# Editing a nanobody against a Sphingomonas response regulator

The target is a response regulator receiver domain-containing protein from Sphingomonas, and the sequence used here may be a single domain of it. The modelled binding site is mostly helical, with a patch of hydrophobic side chains, several acidic residues and adjoining loops.

Target sequence: MTNRVLLVEDEPLIAMMLEDFLDVLDRQCAGTADCVETALPLVEAGGFDCAILDVNLRGGEKSWPIAAALAERQVPFVFATGGADDMIAEEFRGRPILQKPFTLDGVEKALDALA

Starting nanobody (VHH) sequence: EVQLLESGGGEVQPGGSLRLSCAASGFTFSRYFMSWYRQAPGKQREWVSHILIRGRTYYAESVKGRFTISRDNAKNTLYLQMSSLRAEDTAVYYCARLDIDYGGIVEVWGQGTLVTVKP

The two are predicted to dock like this:
Amino acid sequence: MTNRVLLVEDEPLIAMMLEDFLDVLDRQCAGTADCVETALPLVEAGGFDCAILDVNLRGGEKSWPIAAALAERQVPFVFATGGADDMIAEEFRGRPILQKPFTLDGVEKALDALA
Amino acid sequence: EVQLLESGGGEVQPGGSLRLSCAASGFTFSRYFMSWYRQAPGKQREWVSHILIRGRTYYAESVKGRFTISRDNAKNTLYLQMSSLRAEDTAVYYCARLDIDYGGIVEVWGQGTLVTVKP
């Protein structure tokens, strides 16, 4: 079940576009975070079924601590990347990837694969 | 090929109204975020408004309450209804399609349409 989606994305326009895609797909945006510090409390609180997790956040910050927290709680997630797969930390290799450019169809397929 | 063609610009008196149009072709218009930008002479291009796929809208503070962005997906057309126009609204107005690409947000631009608000 991937109806309630946590978005972790530091670019406000990209976050807005992803929220709009979720709405078109009849999914819920359960929350949005733009950095590790704001994302971790949301992960701990729960209330979502899966996450879309940007690899690179503001200031060169990687989302690995967020990914680890999600994995620890057995919450499925997809990485959103603009680059090659070798940017993904070894421990998360093999997880689904949503590659830019994002499309409505691509987001739908990525979320469906998590179910 | 992606094409955006703005129209509807012209001269208008202060307090007047204009409706700008942007005809889109070469892509599935209904599946994209669309935007208006403007550039006054000697100034940097500035954002005016976004409209999302399902019609949610966002506006720059300087135009809130005076401008309305809308879209007609059947006609592949983006609109900007401008009212209560002021001298500072004089600019070339650009239609833009927003994409997310490898380096972040990528904007595809039209050629622009001139709006002149007479002093």

All structures and effects on binding described here come from computation, not experiment. Residues are numbered sequentially along each chain, not by an antibody scheme.

In the starting model, the binder's CDR1 and CDR2 loops lie along the target's helical stretch from Leu13 to Val24, while CDR3 touches target Leu13, Ile14, Met17, Lys100 and Phe102. Each mutant is made from, and compared with, the best design so far, called the parent. All edits are in the binder.

## 1. Ile53 to Asn

Ile53, in CDR2, rests against target Asp20, Phe21 and Val24, and its backbone hydrogen-bonds to Asp20. The Asn mutant is predicted to bind more weakly, so the parent stands. It has no reliable pose, but a polar amide is probably a poor partner for the nonpolar Phe21 and Val24.

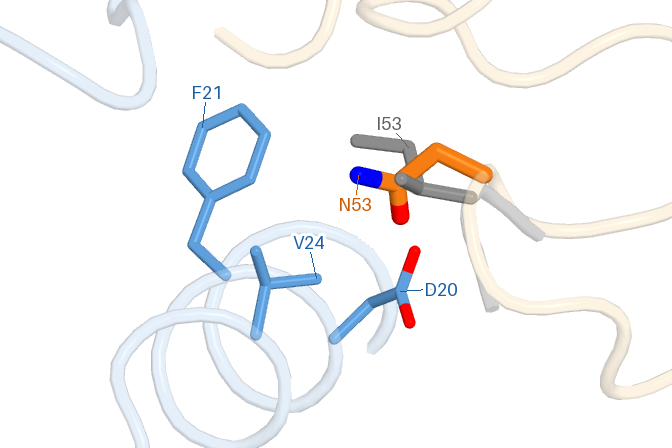
Ile53 to Asn, laid onto the parent's pose, with the old side chain in gray, the new one in orange, and target Asp20, Phe21 and Val24 in blue. The close-ups each come from a single predicted structure, whose polar contacts are dashed; the discussion ignores those that don't recur across predictions.

## 2. Asp99 to Ser

Asp99, in CDR3, only grazes target Met17. Ser is expected to leave binding about the same and is not adopted. It makes no consistent contact itself. Binder Ile53 loses its packing with target Val24, and binder Arg54 loses its hydrogen bond to Val24 and its salt bridge with target Asp26, which suggests that these particular contacts contribute little.

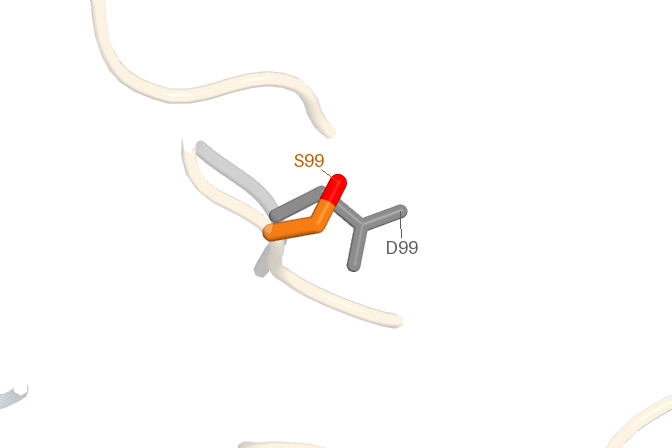
Asp99 to Ser, with no target residue near enough to be drawn.

## 3. Phe33 to Ile

The ring of Phe33, in CDR1, covers target Met16, Met17 and Asp20. Replacing it with Ile is expected to hurt, and the edit is dropped. The mutant cannot be placed with confidence. A smaller side chain may leave the methionines uncovered when no neighbor makes up the lost bulk.

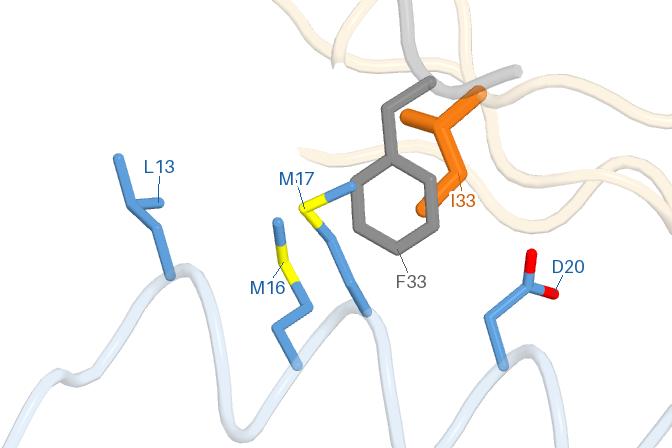
Phe33 to Ile, beside target Leu13, Met16, Met17 and Asp20.

## 4. Arg31 to Tyr, Ile100 to Phe and Ile105 to Met

Arg31, in CDR1, brushes target Leu104 and Asp105. In CDR3, Ile100 sits against target Ile14, Met17, Lys100 and Phe102, and Ile105 against target Leu13 and Ile14. The combination is computed to be unfavorable and is discarded. No dependable pose emerges. Phe may be too bulky at position 100, but its effect cannot be separated from the others.

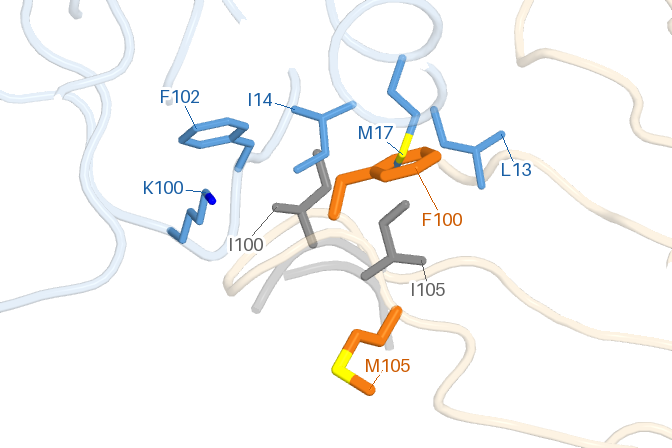
Ile100 to Phe and Ile105 to Met, laid onto the parent's pose, with target Leu13, Ile14, Met17, Lys100 and Phe102.

## 5. Arg54 to Trp

Arg54, in CDR2, lies on target Asp23 and Val24, hydrogen-bonds to their backbones and forms salt bridges with target Asp23 and Asp26. Trp is predicted to weaken binding, so Arg stays. The new contacts are uncertain, but a neutral indole cannot form salt bridges and probably suits this acidic edge less well.

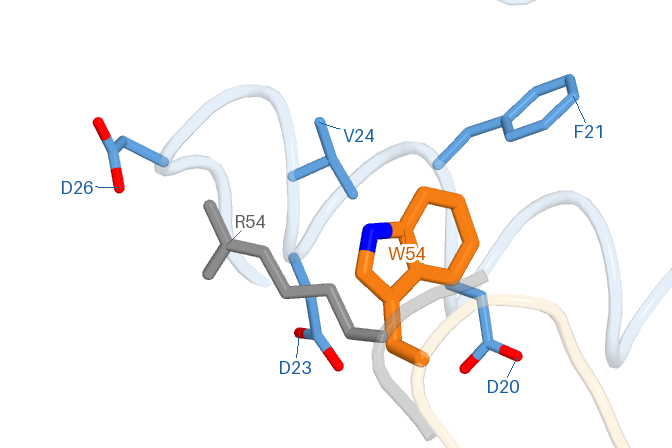
Arg54 to Trp, near target Asp20, Phe21, Asp23, Val24 and Asp26.

## 6. Leu52 to Arg, Tyr58 to Leu and Ile105 to Arg

In CDR2, Leu52 contacts target Met16 and Asp20, and Tyr58 also meets Met16. Ile105 covers target Leu13 and Ile14. This mutant is expected to be a weaker binder and is set aside. Its pose is unresolved. Burying charged arginines against a largely hydrophobic surface is a plausible cost, though the loss of the Tyr58 ring may also matter.

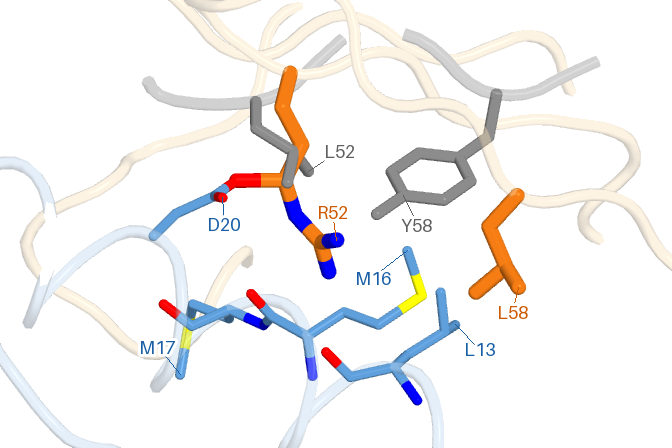
Leu52 to Arg and Tyr58 to Leu, with target Leu13, Met16, Met17 and Asp20.

## 7. Ile53 to Val, Arg54 to Lys and Ile100 to Leu

Ile53 touches target Asp20, Phe21 and Val24, Arg54 pairs with target Asp23 and Asp26, and Ile100 lies among target Ile14, Met17, Lys100 and Phe102. Together the edits are predicted to weaken binding, and the parent is retained. The model gives no trustworthy placement. Each edit preserves chemical class, so exact shape or hydrogen-bonding geometry probably matters at one or more of these positions.

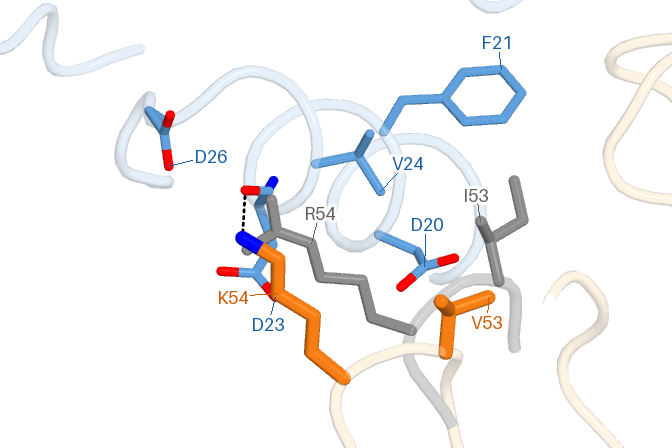
Arg54 to Lys and Ile53 to Val, with target Asp20, Phe21, Asp23, Val24 and Asp26.

## 8. Arg54 to His, Arg56 to Asn and Tyr102 to Thr

Arg54 forms salt bridges with target Asp23 and Asp26. Arg56, in CDR2, only skims target Glu19, and Tyr102, in CDR3, lightly touches target Gly82 and Lys100. The set is expected to hurt and is not kept. Without a firm pose the cause is open, although removing positive charge near an acidic surface is a reasonable suspect.

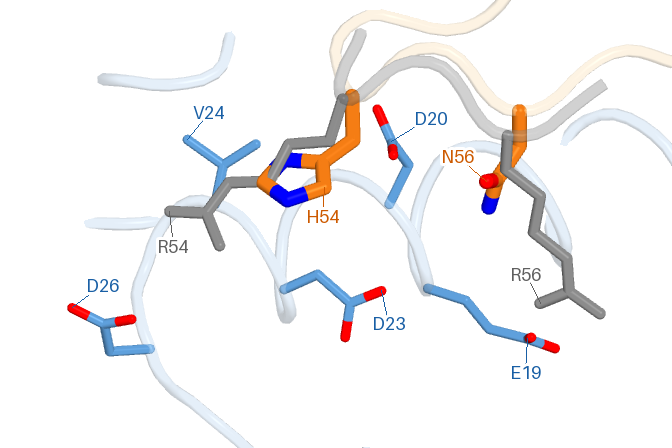
Arg54 to His and Arg56 to Asn, with target Glu19, Asp20, Asp23, Val24 and Asp26.

## 9. Phe33 to Tyr

This edit adds a hydroxyl to the ring that lies on target Met16, Met17 and Asp20. The mutant is predicted to bind more weakly, leaving the parent in place. Its contacts cannot be assigned reliably. The hydroxyl may crowd the interface or be buried without a hydrogen-bond partner.

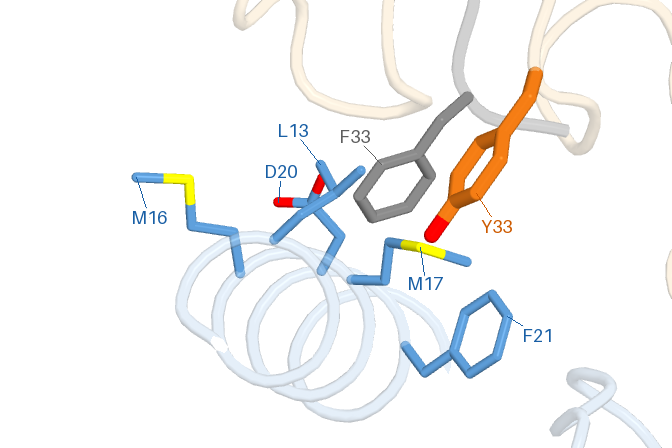
Phe33 to Tyr, beside target Leu13, Met16, Met17, Asp20 and Phe21.

## 10. Ile105 to Val

Ile105 rests on target Leu13 and Ile14, and Val shortens it by one carbon. The mutant is predicted to bind more tightly and becomes the parent. Val105 keeps those contacts and adds target Met17, which binder Leu98 now also reaches, while binder Ile100 loses its packing with target Lys100. The smaller branched side chain may let CDR3 settle more closely onto the hydrophobic patch.

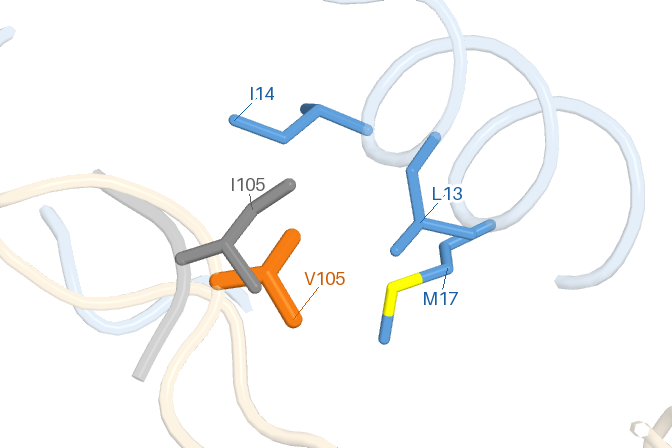
Ile105 to Val, with target Leu13, Ile14 and Met17.

## 11. Arg31 to His, Ile53 to Leu and Arg56 to Lys

In this parent, Arg31 lies against target Leu104 and forms a salt bridge with target Asp105. Ile53 contacts target Asp20, Phe21 and Val24, and Arg56 has no regular partner. The combination is computed to be unfavorable and is dropped. His31 keeps Leu104 but lacks the salt bridge, Leu53 reproduces the Ile contacts, and Lys56 remains unengaged. Binder Phe33 also loses target Met16. Either loss, or the altered branching at position 53, could contribute.

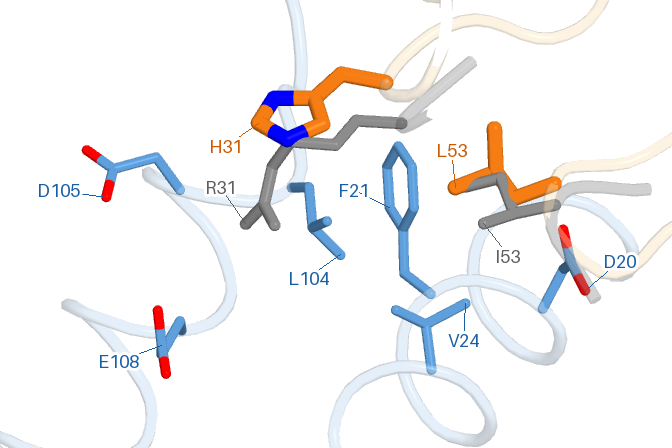
Ile53 to Leu and Arg31 to His, with target Asp20, Phe21, Val24, Leu104, Asp105 and Glu108.

## 12. Arg31 to His, Phe33 to Val and Leu52 to Phe

Arg31 engages target Leu104 and Asp105, Phe33 covers target Met16 and Met17, and Leu52 now touches only target Asp20. This mutant is expected to be a stronger binder, and all three edits are carried forward.

His31 retains only Leu104 and Val33 only Met17, while Phe52 spans Met16, Met17 and Asp20. Binder Arg54 gains a backbone hydrogen bond to target Asp20, binder Asp101 meets target Pro101, and binder Leu98 leaves Met17. The ring at position 52 may take over the role of the ring at 33, which would explain why a small residue at 33 is tolerated here but not in mutant 3. No edit is isolated, however.

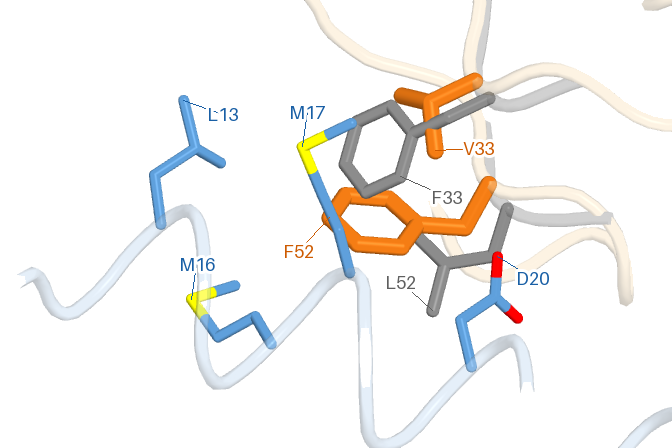
Leu52 to Phe and Phe33 to Val, with target Leu13, Met16, Met17 and Asp20.

## 13. Ile100 to Trp

Ile100 now nestles among target Ile14, Met17, Leu18 and Phe102, and shares a backbone-to-backbone hydrogen bond with Phe102. Trp is predicted to weaken binding greatly and is rejected. No credible pose results. The indole is probably too large for this recess and may disrupt the backbone pairing.

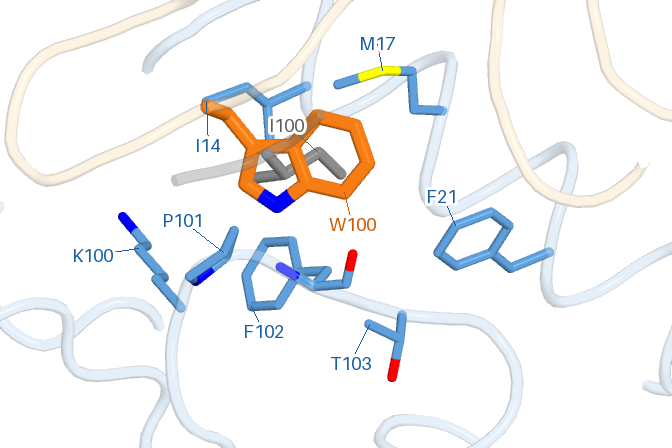
Ile100 to Trp, among target Ile14, Met17, Phe21 and Lys100 through Thr103.

## 14. Gly104 to Asn

Gly104, in CDR3, makes glancing contact with target Glu11, Ile14 and Lys100. Asn is expected to hurt, so Gly stays. The new residue only brushes Ile14, and such slight contacts do not explain the result. The loop may need a backbone shape that glycine adopts more easily.

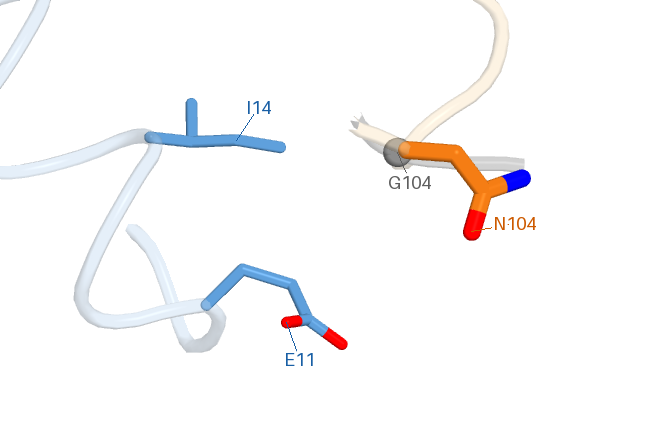
Gly104 to Asn, near target Glu11 and Ile14.

## 15. Phe52 to Glu

Phe52 lies across target Met16, Met17 and Asp20. The change to Glu is computed to be strongly unfavorable and is discarded. Glu52 still touches Met16 and Asp20, but loses Met17 and puts a negative charge beside Asp20. Although binder Arg54 gains a salt bridge with Asp20, binder His50, Tyr58 and Asp101 lose target Leu13, Met16 and Pro101, respectively. Charge repulsion and reduced hydrophobic packing probably act together.

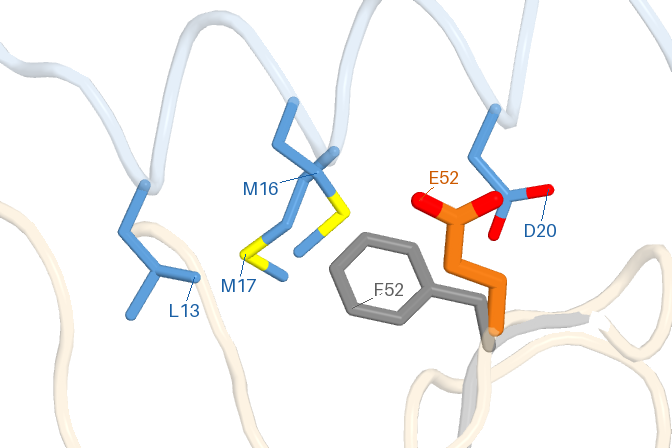
Phe52 to Glu, with target Leu13, Met16, Met17 and Asp20.

## 16. Arg56 to Lys

Arg56 has no persistent contact with the target. Lys is expected to help, and this mutant becomes the parent. Lys56 has no persistent contact either, so the contacts do not account for the gain. Since Lys56 and His31 each appear in a favored mutant, Ile53 to Leu is the likeliest liability in mutant 11, although the backgrounds differ.

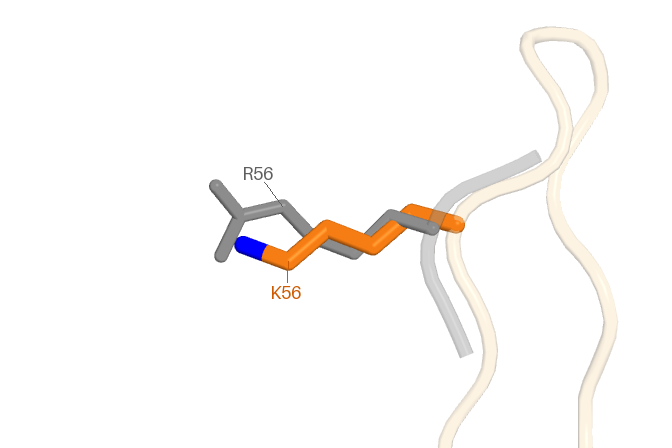
Arg56 to Lys, with no target residue close enough to appear.

## 17. Phe52 to His

This edit puts a smaller, more polar ring where Phe52 meets target Met16, Met17 and Asp20. The mutant is predicted to bind far more weakly and is not kept. Its placement is uncertain, but imidazole probably matches the methionine side chains less well than a broad, nonpolar phenyl ring.

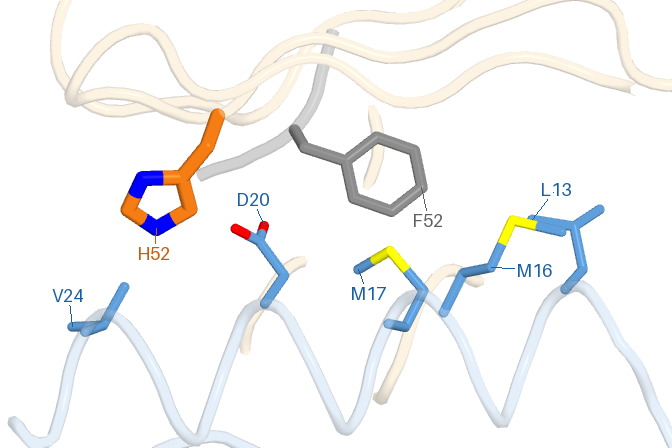
Phe52 to His, with target Leu13, Met16, Met17, Asp20 and Val24.

## 18. Phe52 to Ile

Here a branched aliphatic side chain replaces the ring over target Met16, Met17 and Asp20. The result is expected to be a much weaker binder, and the parent stands. No convincing pose is found. Hydrophobicity alone seems insufficient, perhaps because Ile52 and binder Val33 together are too small to cover the methionines.

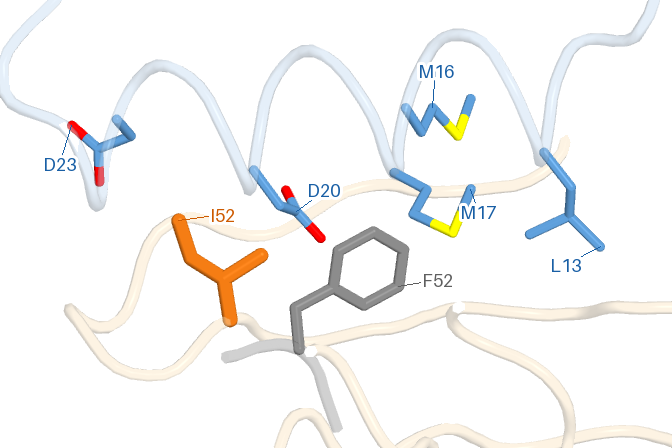
Phe52 to Ile, with target Leu13, Met16, Met17, Asp20 and Asp23.

## The resulting design

The best design is mutant 16, which carries Arg31 to His, Phe33 to Val, Leu52 to Phe, Arg56 to Lys and Ile105 to Val. It is predicted to bind far more tightly than the starting nanobody, and its interface is modelled with moderate confidence.

Final sequence: EVQLLESGGGEVQPGGSLRLSCAASGFTFSHYVMSWYRQAPGKQREWVSHIFIRGKTYYAESVKGRFTISRDNAKNTLYLQMSSLRAEDTAVYYCARLDIDYGGVVEVWGQGTLVTVKP

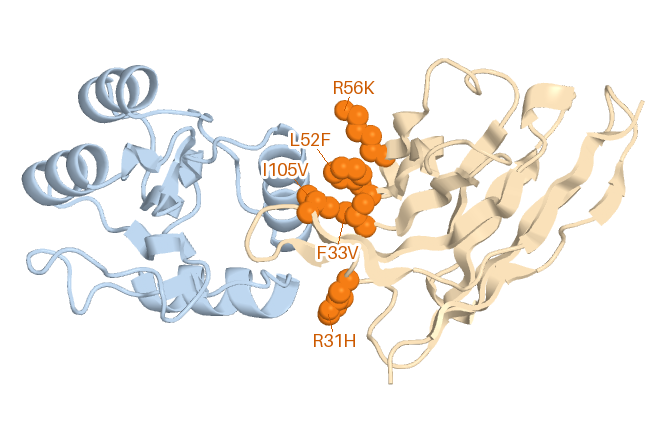
The whole final complex, with the target in pale blue, the binder in pale orange and the side chains that differ from the start as orange spheres.

## What this target wants from a binder

The predictions favor closely fitted hydrophobic cover of the target helix, especially a phenyl ring over Met16 and Met17. Binder Phe52 supplies it, with the small Val33 alongside and Tyr58 also on Met16. Branched aliphatic residues suit the surrounding surface: binder Ile53 on target Phe21 and Val24, Ile100 among target Ile14, Met17, Leu18 and Phe102, and the compact Val105, which joins binder His50 on target Leu13.

At the acidic edge, the models favor binder Arg54, paired with target Asp23. Backbone hydrogen bonds tie binder Ile53 and Arg54 to target Asp20, and binder Ile100 to target Phe102. Lys is preferred to Arg at binder position 56, and Gly to Asn at 104, for reasons the contacts do not show.

The largest predicted penalties come from Trp at binder position 100 and from Glu, His or Ile in place of Phe52. The predictions also argue against Asn at 53, Trp at 54, and Ile or Tyr at 33 while position 52 is still Leu.